# Antibody substitutions against a Paracoccus denitrificans TUDOR domain protein

A lysine, long, flexible and positively charged at its tip, sits between a phenylalanine and a valine near the start of the target chain. The target is the hypervirulence associated protein TUDOR domain-containing protein of Paracoccus denitrificans, possibly just one domain of it.

Target sequence: MARRFKVGDHVRWNSEAGRVSGTIIAVHASDFDYKGHTHRATADDPQYEIKSDKTDHIAAHKGSALDLA

The binder is an antibody Fv with heavy and light variable domains.

Starting design: VH: QVQLVQSGAEVKKPGASVKVSCKASGYPFKELSTHWVRQAPGQGLEWIGEFRLINGRTNYNEKFKSKATMTVDTSTNTAYMELSSLRSEDTAVYYCASDPDDKTDVDDVYWGQGTLVTVSS VL: DIQMTQSPSSLSASVGDRVTITCSASSSDVQIYWYQQKPGKAPKLLIYDTSKLGSGVPSRFSGSGSGTDYTFTISSLQPEDIATYYCQQDLFYPVTFGQGTKVEIK

Structure prediction before any mutation:
Amino acid sequence: MARRFKVGDHVRWNSEAGRVSGTIIAVHASDFDYKGHTHRATADDPQYEIKSDKTDHIAAHKGSALDLA
Amino acid sequence: QVQLVQSGAEVKKPGASVKVSCKASGYPFKELSTHWVRQAPGQGLEWIGEFRLINGRTNYNEKFKSKATMTVDTSTNTAYMELSSLRSEDTAVYYCASDPDDKTDVDDVYWGQGTLVTVSS
Amino acid sequence: DIQMTQSPSSLSASVGDRVTITCSASSSDVQIYWYQQKPGKAPKLLIYDTSKLGSGVPSRFSGSGSGTDYTFTISSLQPEDIATYYCQQDLFYPVTFGQGTKVEIK
């Protein structure tokens, strides 16, 4: 089972720019469209939207890609 | 095997403070998230806050932000919650509860036995 | 804050009956835990992540649901199941509990 996070949790993950961090702003427990692509999500394996600390970028990741920071 | 053992019952007068302790054993303390929950007599459960030891961050229920202060002592594997400016409506059983923050599959939550805090004049 | 509304607030049933408790969340996509609390005792986790059985929990307990509506079921009520049951969400801060459902044997 994927790690569970809450909206408002501060997390870090790997990006092309290196190890970056941000704040979870939403969770998806069902499939959703993101940047023109359908992303798979379930209640057991949700995806999270994260607002980057340093930019206006919003990323979408499964819990397995995230660490608490 | 994971155990949370809390300090004993307290009787306080209005305006006093109390510090409740919660000693963990049987799991690496720094890998736990520790919550504080209260239950007034005959009432439901009310979340006070969380101390996430993995990153050292705290999250308080806004209702309790000026009432409760959570701290930890990693040398003794003990979590603390201090309640200030006690009033009669703060009379409750106070629980600590912990779950592993280092696992991807958390199938249990460990609870202390509770600490009764009675506030009376 | 996410409001968790349990129904019913209390119930009385016979040994062997199927018991159903519902929990309604004020927002979609919550994660639901179900706890049992016997008088004078700390709560005990029964169901995590909406439908998964906690460690050492008897299989007569189950959970289901999605969106805003969640259900907790005892398939065959036993005398030792007399307790108050709470739902809890922990996806949003603050963590919130339902108000509880008291289950009695008639």
């Amino acid at each position: 089972m994927a790690r569970r996070f809450k909206v408002g949790d501060h997390v870090r993950w790997n990006s092309e720019a290196g190890r970056v961090s941000g704040t979870i702003i939403a969770v998806h427990a069902s499939d959703f469209d993101y940047k023109g692509h359908t992303h798979r999500a379930t209640a057991d394996d949700p995806q999270y939207e994260i607002k980057s600390d340093k930019t206006d970028h919003i990323a979408a990741h499964k819990g397995s890609a995230l660490d608490l920071a | 095997q994971v155990q949370l053992v809390q300090s004993g019952a307290e009787v306080k007068k209005p305006g006093a403070s109390v510090k409740v302790s919660c000693k963990a054993s049987g799991y690496p303390f720094k890998e736990l998230s520790t919550h504080w929950v209260r239950q007034a007599p005959g009432q439901g459960l009310e979340w006070i806050g969380e101390f996430r030891l993995i990153n050292g961050r705290t999250n308080y229920n806004e209702k309790f932000k000026s009432k409760a202060t959570m701290t930890v002592d990693t040398s003794t594997n003990t979590a603390y919650m201090e309640l200030s400016s006690l009033r009669s409506e703060d009379t409750a059983v106070y629980y600590c509860a912990s779950d592993p923050d280092d696992k991807t599959d958390v199938d249990d939550v460990y609870w202390g036995q509770g600490t009764l805090v009675t506030v009376s004049s | 804050d996410i409001q968790m509304t349990q129904s019913p607030s209390s119930l009385s049933a016979s040994v062997g009956d199927r018991v159903t408790i519902t929990c309604s969340a004020s927002s979609s996509d919550v994660q639901i835990y179900w706890y049992q609390q016997k008088p004078g005792k700390a709560p005990k986790l029964l169901i995590y992540d909406t439908s998964k059985l906690g460690s050492g929990v008897p299989s007569r307990f189950s959970g289901s649901g999605s969106g805003t509506d969640y259900t907790f079921t005892i398939s065959s009520l036993q005398p030792e199941d007399i307790a108050t049951y709470y739902c809890q969400q922990d996806l949003f801060y603050p963590v919130t509990f339902g108000q509880g459902t008291k289950v009695e044997i008639k």

All structures here, and all judgments of whether binding rises, falls or holds, are computed rather than measured. Numbering runs sequentially along each chain and follows no antibody scheme. Binder residues are marked heavy or light. Each variant is built on, and compared with, the best design so far, called the parent sequence. The starting design cannot be placed reliably on the target.

## 1. Light D90→Q

When light D90→Q is modeled, the stability of the complex is essentially unaffected. This CDR-L3 substitution removes a negative charge and lengthens the side chain while keeping it polar. The binding orientation is uncertain with either residue, so there are no dependable contacts to compare. The parent sequence stays.

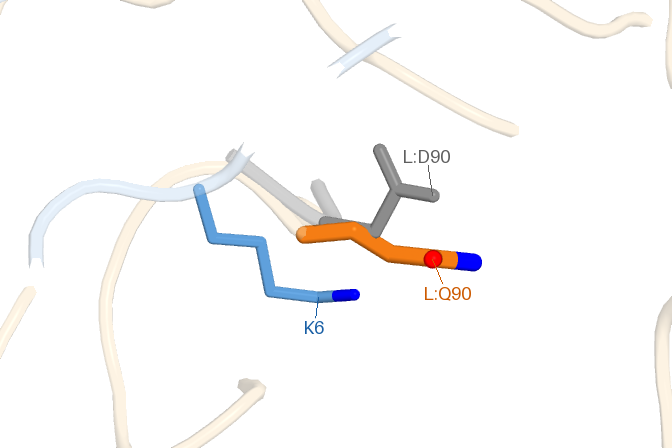
Light D90→Q beside target K6, with the old side chain gray, the new one orange and the target blue. Dashes in these pictures mark polar contacts in a single prediction; the text counts only contacts that most of the models share.

## 2. Light Y93→T

As a variant of the parent sequence, light Y93→T is a weaker predicted binder. A broad aromatic ring in CDR-L3 gives way to a short, branched side chain that still has a hydroxyl. Lost ring surface may be the cost, but neither design docks reliably enough to show it. Tyrosine is kept.

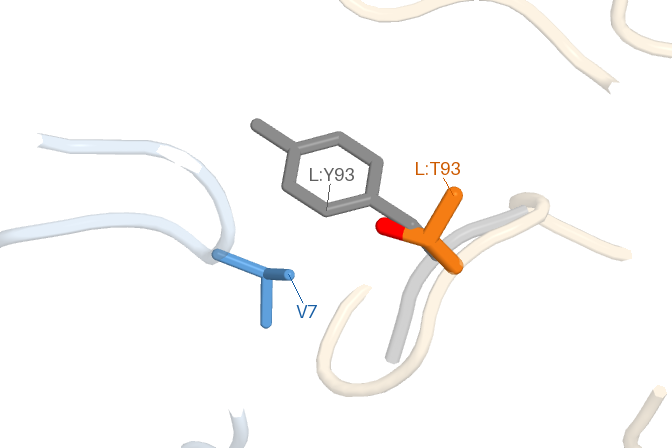
Light Y93→T near target V7, with the old binder laid onto the new pose.

## 3. Light D49→E

For light D49→E, the computed effect on binding is close to null. Glutamate carries the same charge one methylene farther out from CDR-L2, and the pose remains unresolved. Extra reach for an acid seems to offer little, and the substitution is set aside.

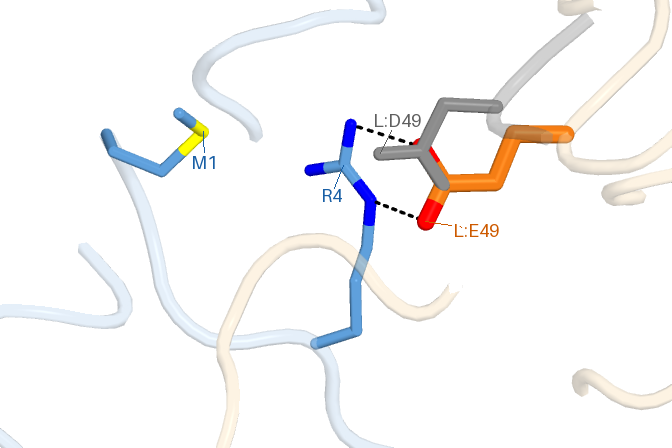
Light D49→E with target M1 and R4.

## 4. Heavy R52→V

The heavy R52→V variant is expected to associate with the target less readily than the parent sequence. Valine strips this CDR-H2 position of both its positive charge and its length. Either could matter, and the uncertain placement of both designs cannot say which. Arginine stays.

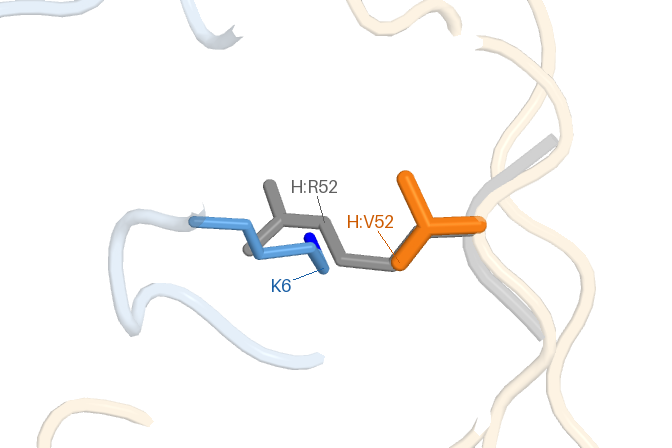
Heavy R52→V near target K6, with the old binder laid onto the new pose.

## 5. Heavy R57→Y

Here heavy R57→Y lowers predicted binding. Tyrosine retains bulk and can donate a hydrogen bond, but it is neutral and stiffer than this CDR-H2 arginine. No trustworthy pose emerges to explain the loss, and the variant is dropped.

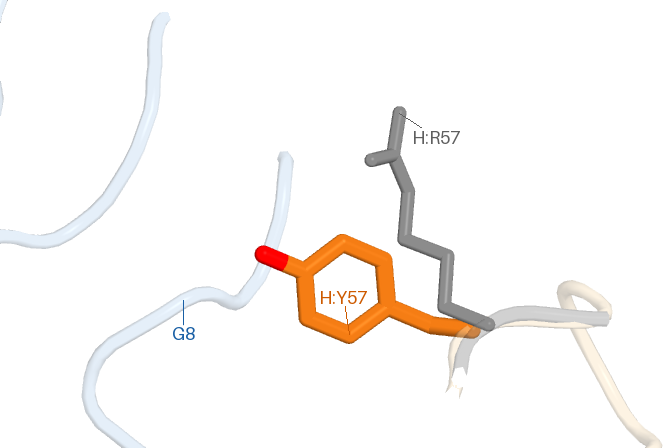
Heavy R57→Y near target G8, with the old binder laid onto the new pose.

## 6. Heavy I54→Y

By the model's reckoning, the heavy I54→Y variant is a weaker binder than the parent sequence. An aliphatic side chain in CDR-H2 becomes a larger aromatic one with a polar tip. The docking is ambiguous before and after, so the cause is unclear. The starting design remains the parent sequence.

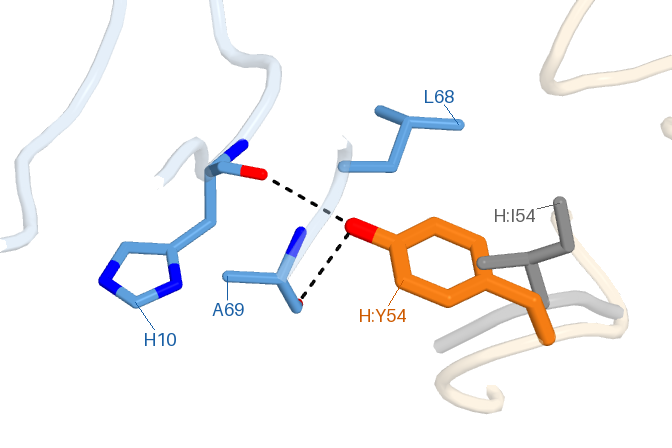
Heavy I54→Y with target H10, L68 and A69, the old binder laid onto the new pose.

## 7. Light D49→W

When light D49→W is modeled, the complex is stabilized. A defined pose now appears, with the CDR-L2 tryptophan lying against target R4.

An acid might seem the natural partner for arginine, yet neither aspartate nor glutamate settles the complex. An indole offers a broad face for the arginine's aliphatic stem and can attract its charged end through a cation–π interaction, which plausibly explains the gain. This variant becomes the parent sequence.

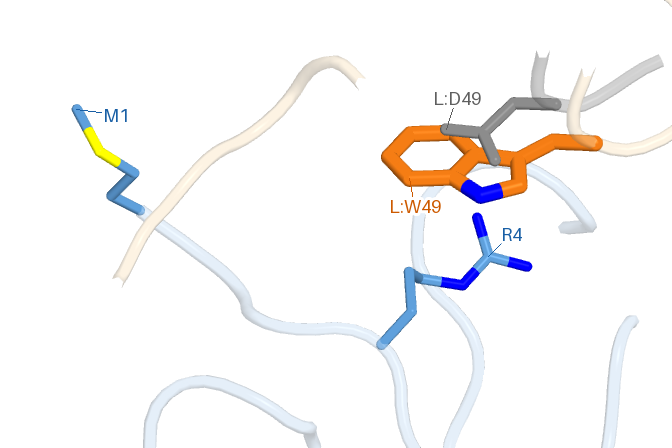
Light D49→W with target M1 and R4.

## 8. Light Y93→S

As a variant of the new parent sequence, light Y93→S is predicted to bind more weakly. The tyrosine can now be seen resting against target K6 and hydrogen bonding to target D9. With serine, the pose becomes uncertain again. Like threonine, serine has a hydroxyl but probably cannot reach as far or cover the lysine as the ring does. Tyrosine is retained.

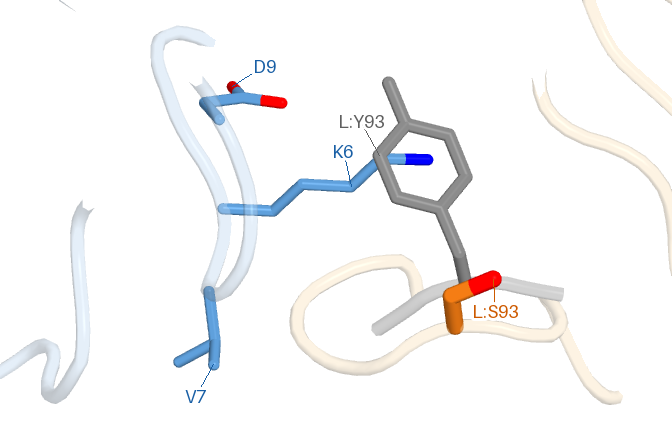
Light Y93→S with target K6, V7 and D9.

## 9. Heavy D101→N + light L91→V

The computed effect of heavy D101→N + light L91→V on binding is favorable. In CDR-H3, the aspartate has a backbone hydrogen bond with target R3, whereas the asparagine finds no consistent partner. In CDR-L3, valine preserves what leucine does: a main-chain to main-chain hydrogen bond with target V7 and side-chain contact with target V27.

Elsewhere, light Y93 settles against target D9. Heavy I54 loses contact with target L68, heavy N55 leaves target A69, and heavy R57 gives up its hydrogen bond to target H10. These changes do not readily explain the gain, and neither substitution can be credited alone. Both are carried forward.

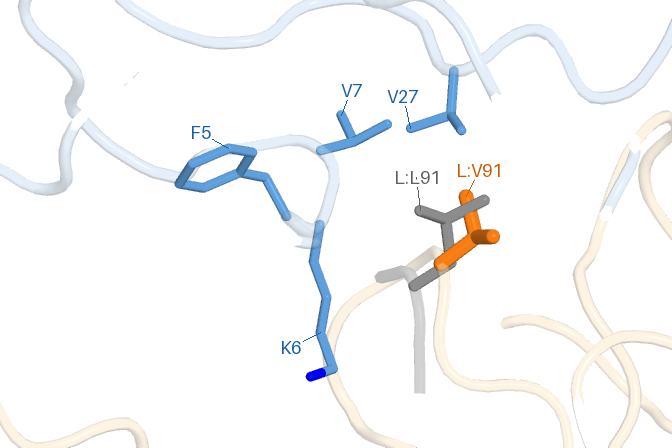
Light L91→V with target F5, K6, V7 and V27.

## 10. Light Q31→I

The light Q31→I variant is expected to associate more readily than the parent sequence. The CDR-L1 glutamine hydrogen bonds to target R4 and to the backbone of target A43. Isoleucine gives up those bonds and nestles against target A29, A43 and P46. Nearby, light D29 gains contact with target H28 and A29, including a hydrogen bond to the latter's backbone.

Alanines and proline make a small nonpolar patch. Covering it with a compact hydrocarbon side chain is probably worth more than polar bonds that compete with water. The substitution joins the parent sequence.

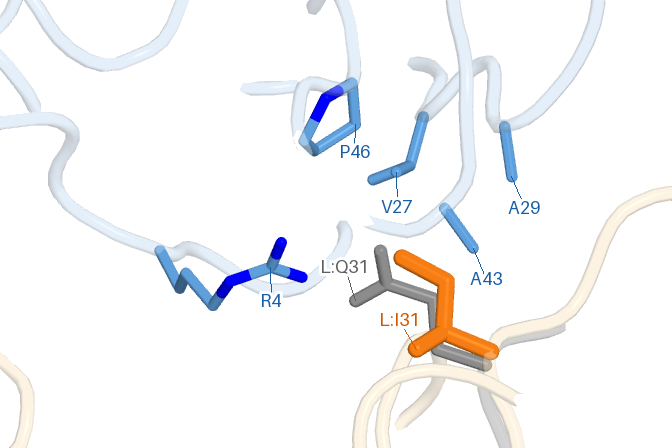
Light Q31→I among target R4, V27, A29, A43 and P46.

## 11. Light I31→Y + light D90→Y

Here light I31→Y + light D90→Y sharply lowers predicted binding. Light Y31 leaves the alanine and proline patch for target R4, and light D29 loses its hold on target H28 and A29. Light Y90 lies against target K6 and hydrogen bonds to it, where aspartate only grazes it. Light V95 also meets target K6, and heavy K103 gains a salt bridge with target D67.

The new contacts do not compensate. Disruption of CDR-L1 is a plausible cause, though the paired substitutions cannot be separated. Neither is kept.

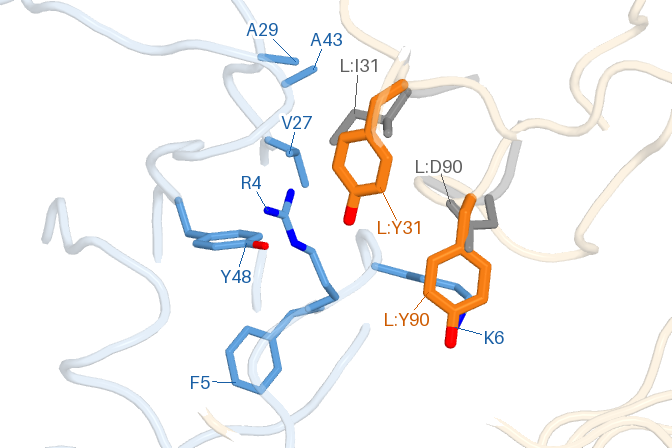
Light I31→Y + light D90→Y with nearby target residues, including R4, K6, A29 and A43.

## 12. Heavy N55→L + light V91→I

By the model's reckoning, heavy N55→L + light V91→I gives a weaker binder than the parent sequence. The CDR-H2 leucine keeps asparagine's contact with target L68 and extends to target A69. Light I91 retains the main-chain bond to target V7 and the contact with target V27. Nothing visible is lost, so the contacts explain neither the decline nor which substitution causes it. The parent sequence stands.

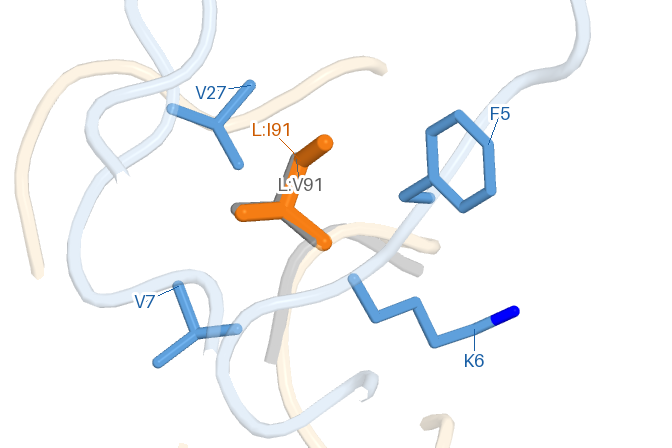
Light V91→I with target F5, K6, V7 and V27.

## 13. Light V95→L

When light V95→L is modeled, the complex is about as stable as before. Valine in CDR-L3 only brushes target K6, while the longer leucine rests against it. Heavy T104 also picks up contact with target M1. These additions may be too peripheral or too mobile to count for much, and valine stays.

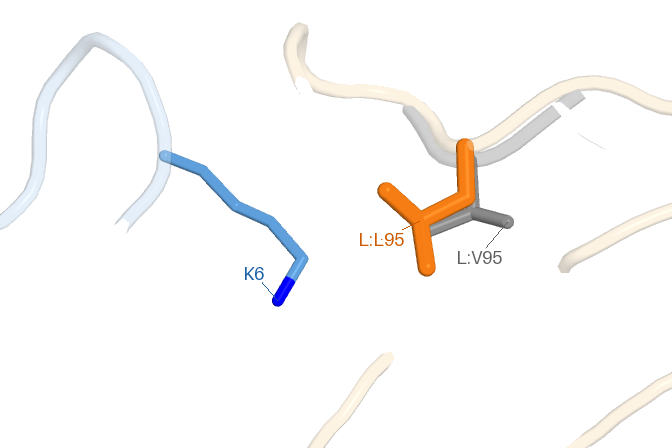
Light V95→L beside target K6.

## 14. Light I31→W + light Y93→Q

As a variant of the parent sequence, light I31→W + light Y93→Q is a far weaker predicted binder. Tryptophan keeps contact with target P46 but trades A29 and A43 for R4 and V27. Light Q93 makes no lasting contact, forfeiting tyrosine's grip on target K6 and D9.

CDR-H2 also loosens. Heavy R52 and N55 leave target L68, and heavy R57 exchanges its hydrogen bond to the backbone of target A69 for contact with target H10. Either substitution could be responsible, and both are discarded.

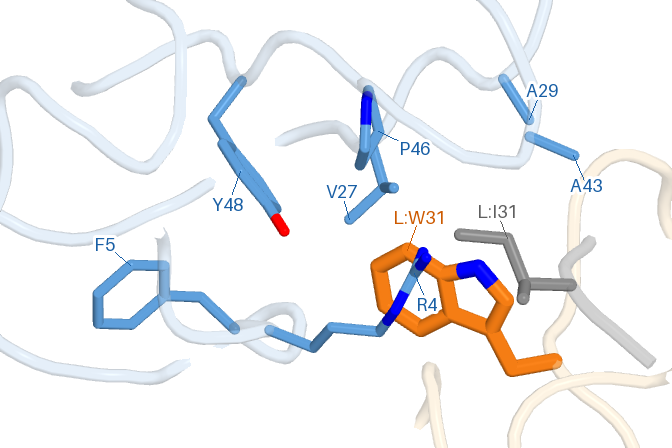
Light I31→W with nearby target residues, including R4, V27, A29, A43 and P46.

## 15. Light Y93→Q

For light Y93→Q alone, the computed effect on binding is strongly unfavorable. This time glutamine touches target K6, hydrogen bonds to target D9 and adds a bond to the backbone of target V7. It lacks tyrosine's close packing against target D9, which suggests that the broad, rigid ring supplies something hydrogen bonds cannot replace.

Because this substitution is so costly by itself, the preceding variant says little about tryptophan at light 31. Tyrosine stays.

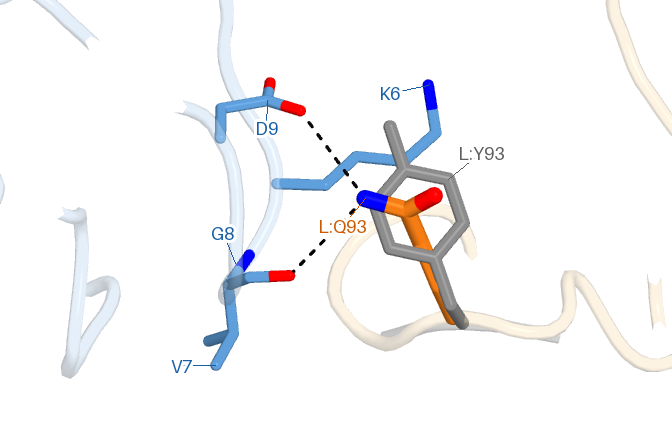
Light Y93→Q with target K6, V7, G8 and D9.

## 16. Light Y93→H

The light Y93→H variant is expected to associate far less readily than the parent sequence. Histidine lies against target K6 and hydrogen bonds to the backbone of target V7, but loses all contact with target D9. Aromatic character alone is apparently insufficient, perhaps because the smaller ring cannot span the lysine and the aspartate. The variant is dropped.

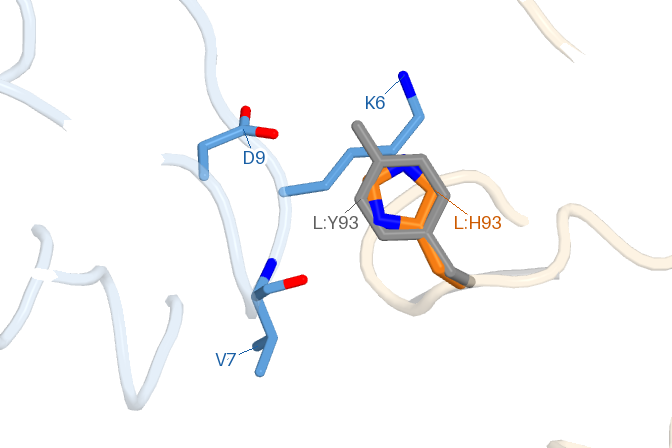
Light Y93→H with target K6, V7 and D9.

## 17. Heavy T104→F + light Y93→D

Here heavy T104→F + light Y93→D greatly lowers predicted binding. The CDR-H3 threonine only skims target A2, and phenylalanine finds no stable partner. Light D93 rests against target K6 and forms a salt bridge with it, but no longer engages target D9, whose negative charge may repel it.

The pose shifts, pulling heavy N55 off target L68 and costing light D29 its contact with target H28 and its bond to the backbone of target A29. The loss fits the other replacements of light Y93, although the phenylalanine may contribute. Neither substitution is kept.

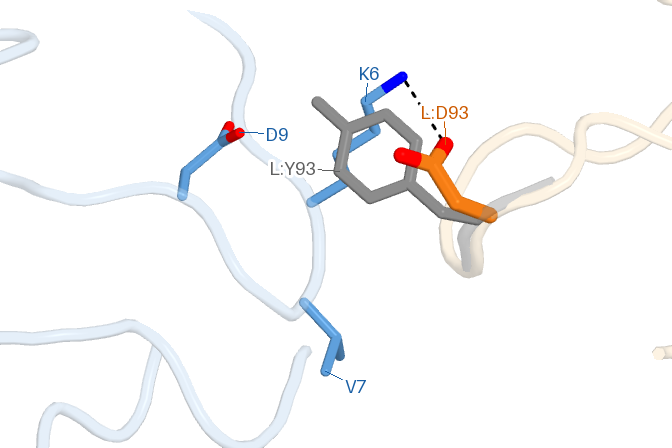
Light Y93→D with target K6, V7 and D9.

## The resulting design

The best design overall is variant 10, carrying heavy D101→N + light Q31→I + light D49→W + light L91→V. Its predicted binding is far better than that of the starting design, and its interface is modeled with confidence.

Final design: VH: QVQLVQSGAEVKKPGASVKVSCKASGYPFKELSTHWVRQAPGQGLEWIGEFRLINGRTNYNEKFKSKATMTVDTSTNTAYMELSSLRSEDTAVYYCASDPNDKTDVDDVYWGQGTLVTVSS VL: DIQMTQSPSSLSASVGDRVTITCSASSSDVIIYWYQQKPGKAPKLLIYWTSKLGSGVPSRFSGSGSGTDYTFTISSLQPEDIATYYCQQDVFYPVTFGQGTKVEIK

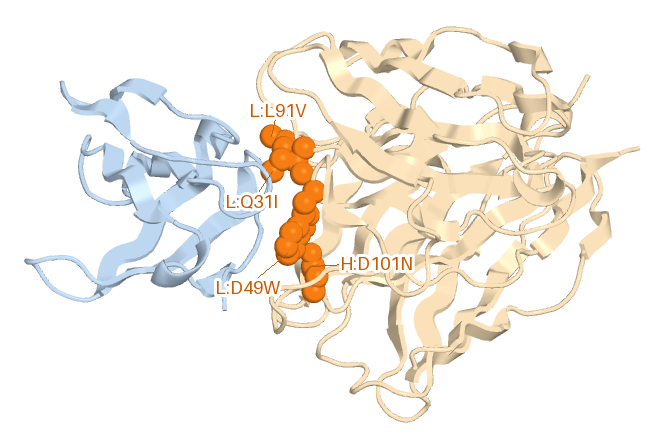
The whole final complex, with the target pale blue, the binder pale orange and the side chains that differ from the start as orange spheres.

## What the predictions favor against this target

On the light chain, the predictions favor side chains whose shape matches the target surface. Light 49 does best with tryptophan, which lies against target R4 and D44. Light 31 favors compact, nonpolar isoleucine over target A29, A43 and P46. Beside it, light D29 contacts target H28 and A29 and hydrogen bonds to A29 and S30.

In CDR-L3, light 93 calls for tyrosine, covering target K6 and D9 and hydrogen bonding to D9. Light V91 pairs its backbone with target V7 and sets a small hydrophobic side chain against target V27, while light F92, never varied, rests on target V7.

On the heavy chain, the modeled interface uses complementary charges in CDR-H2. Heavy E50, also untested, forms a salt bridge with target K6, and heavy R52 forms one with target D9. Heavy R52 and N55 contact target L68, and heavy R57 hydrogen bonds to the backbone of target A69.

The predictions argue against smaller or more polar replacements for light Y93 and against an acid at light 49. Heavy R52→V, R57→Y and I54→Y are also disfavored, though tested only before the pose was defined. Large aromatics at light 31 are suspect but appear only alongside other substitutions. Extra contacts alone are a poor guide, since variants that add hydrogen bonds or salt bridges can still lose much of their predicted binding.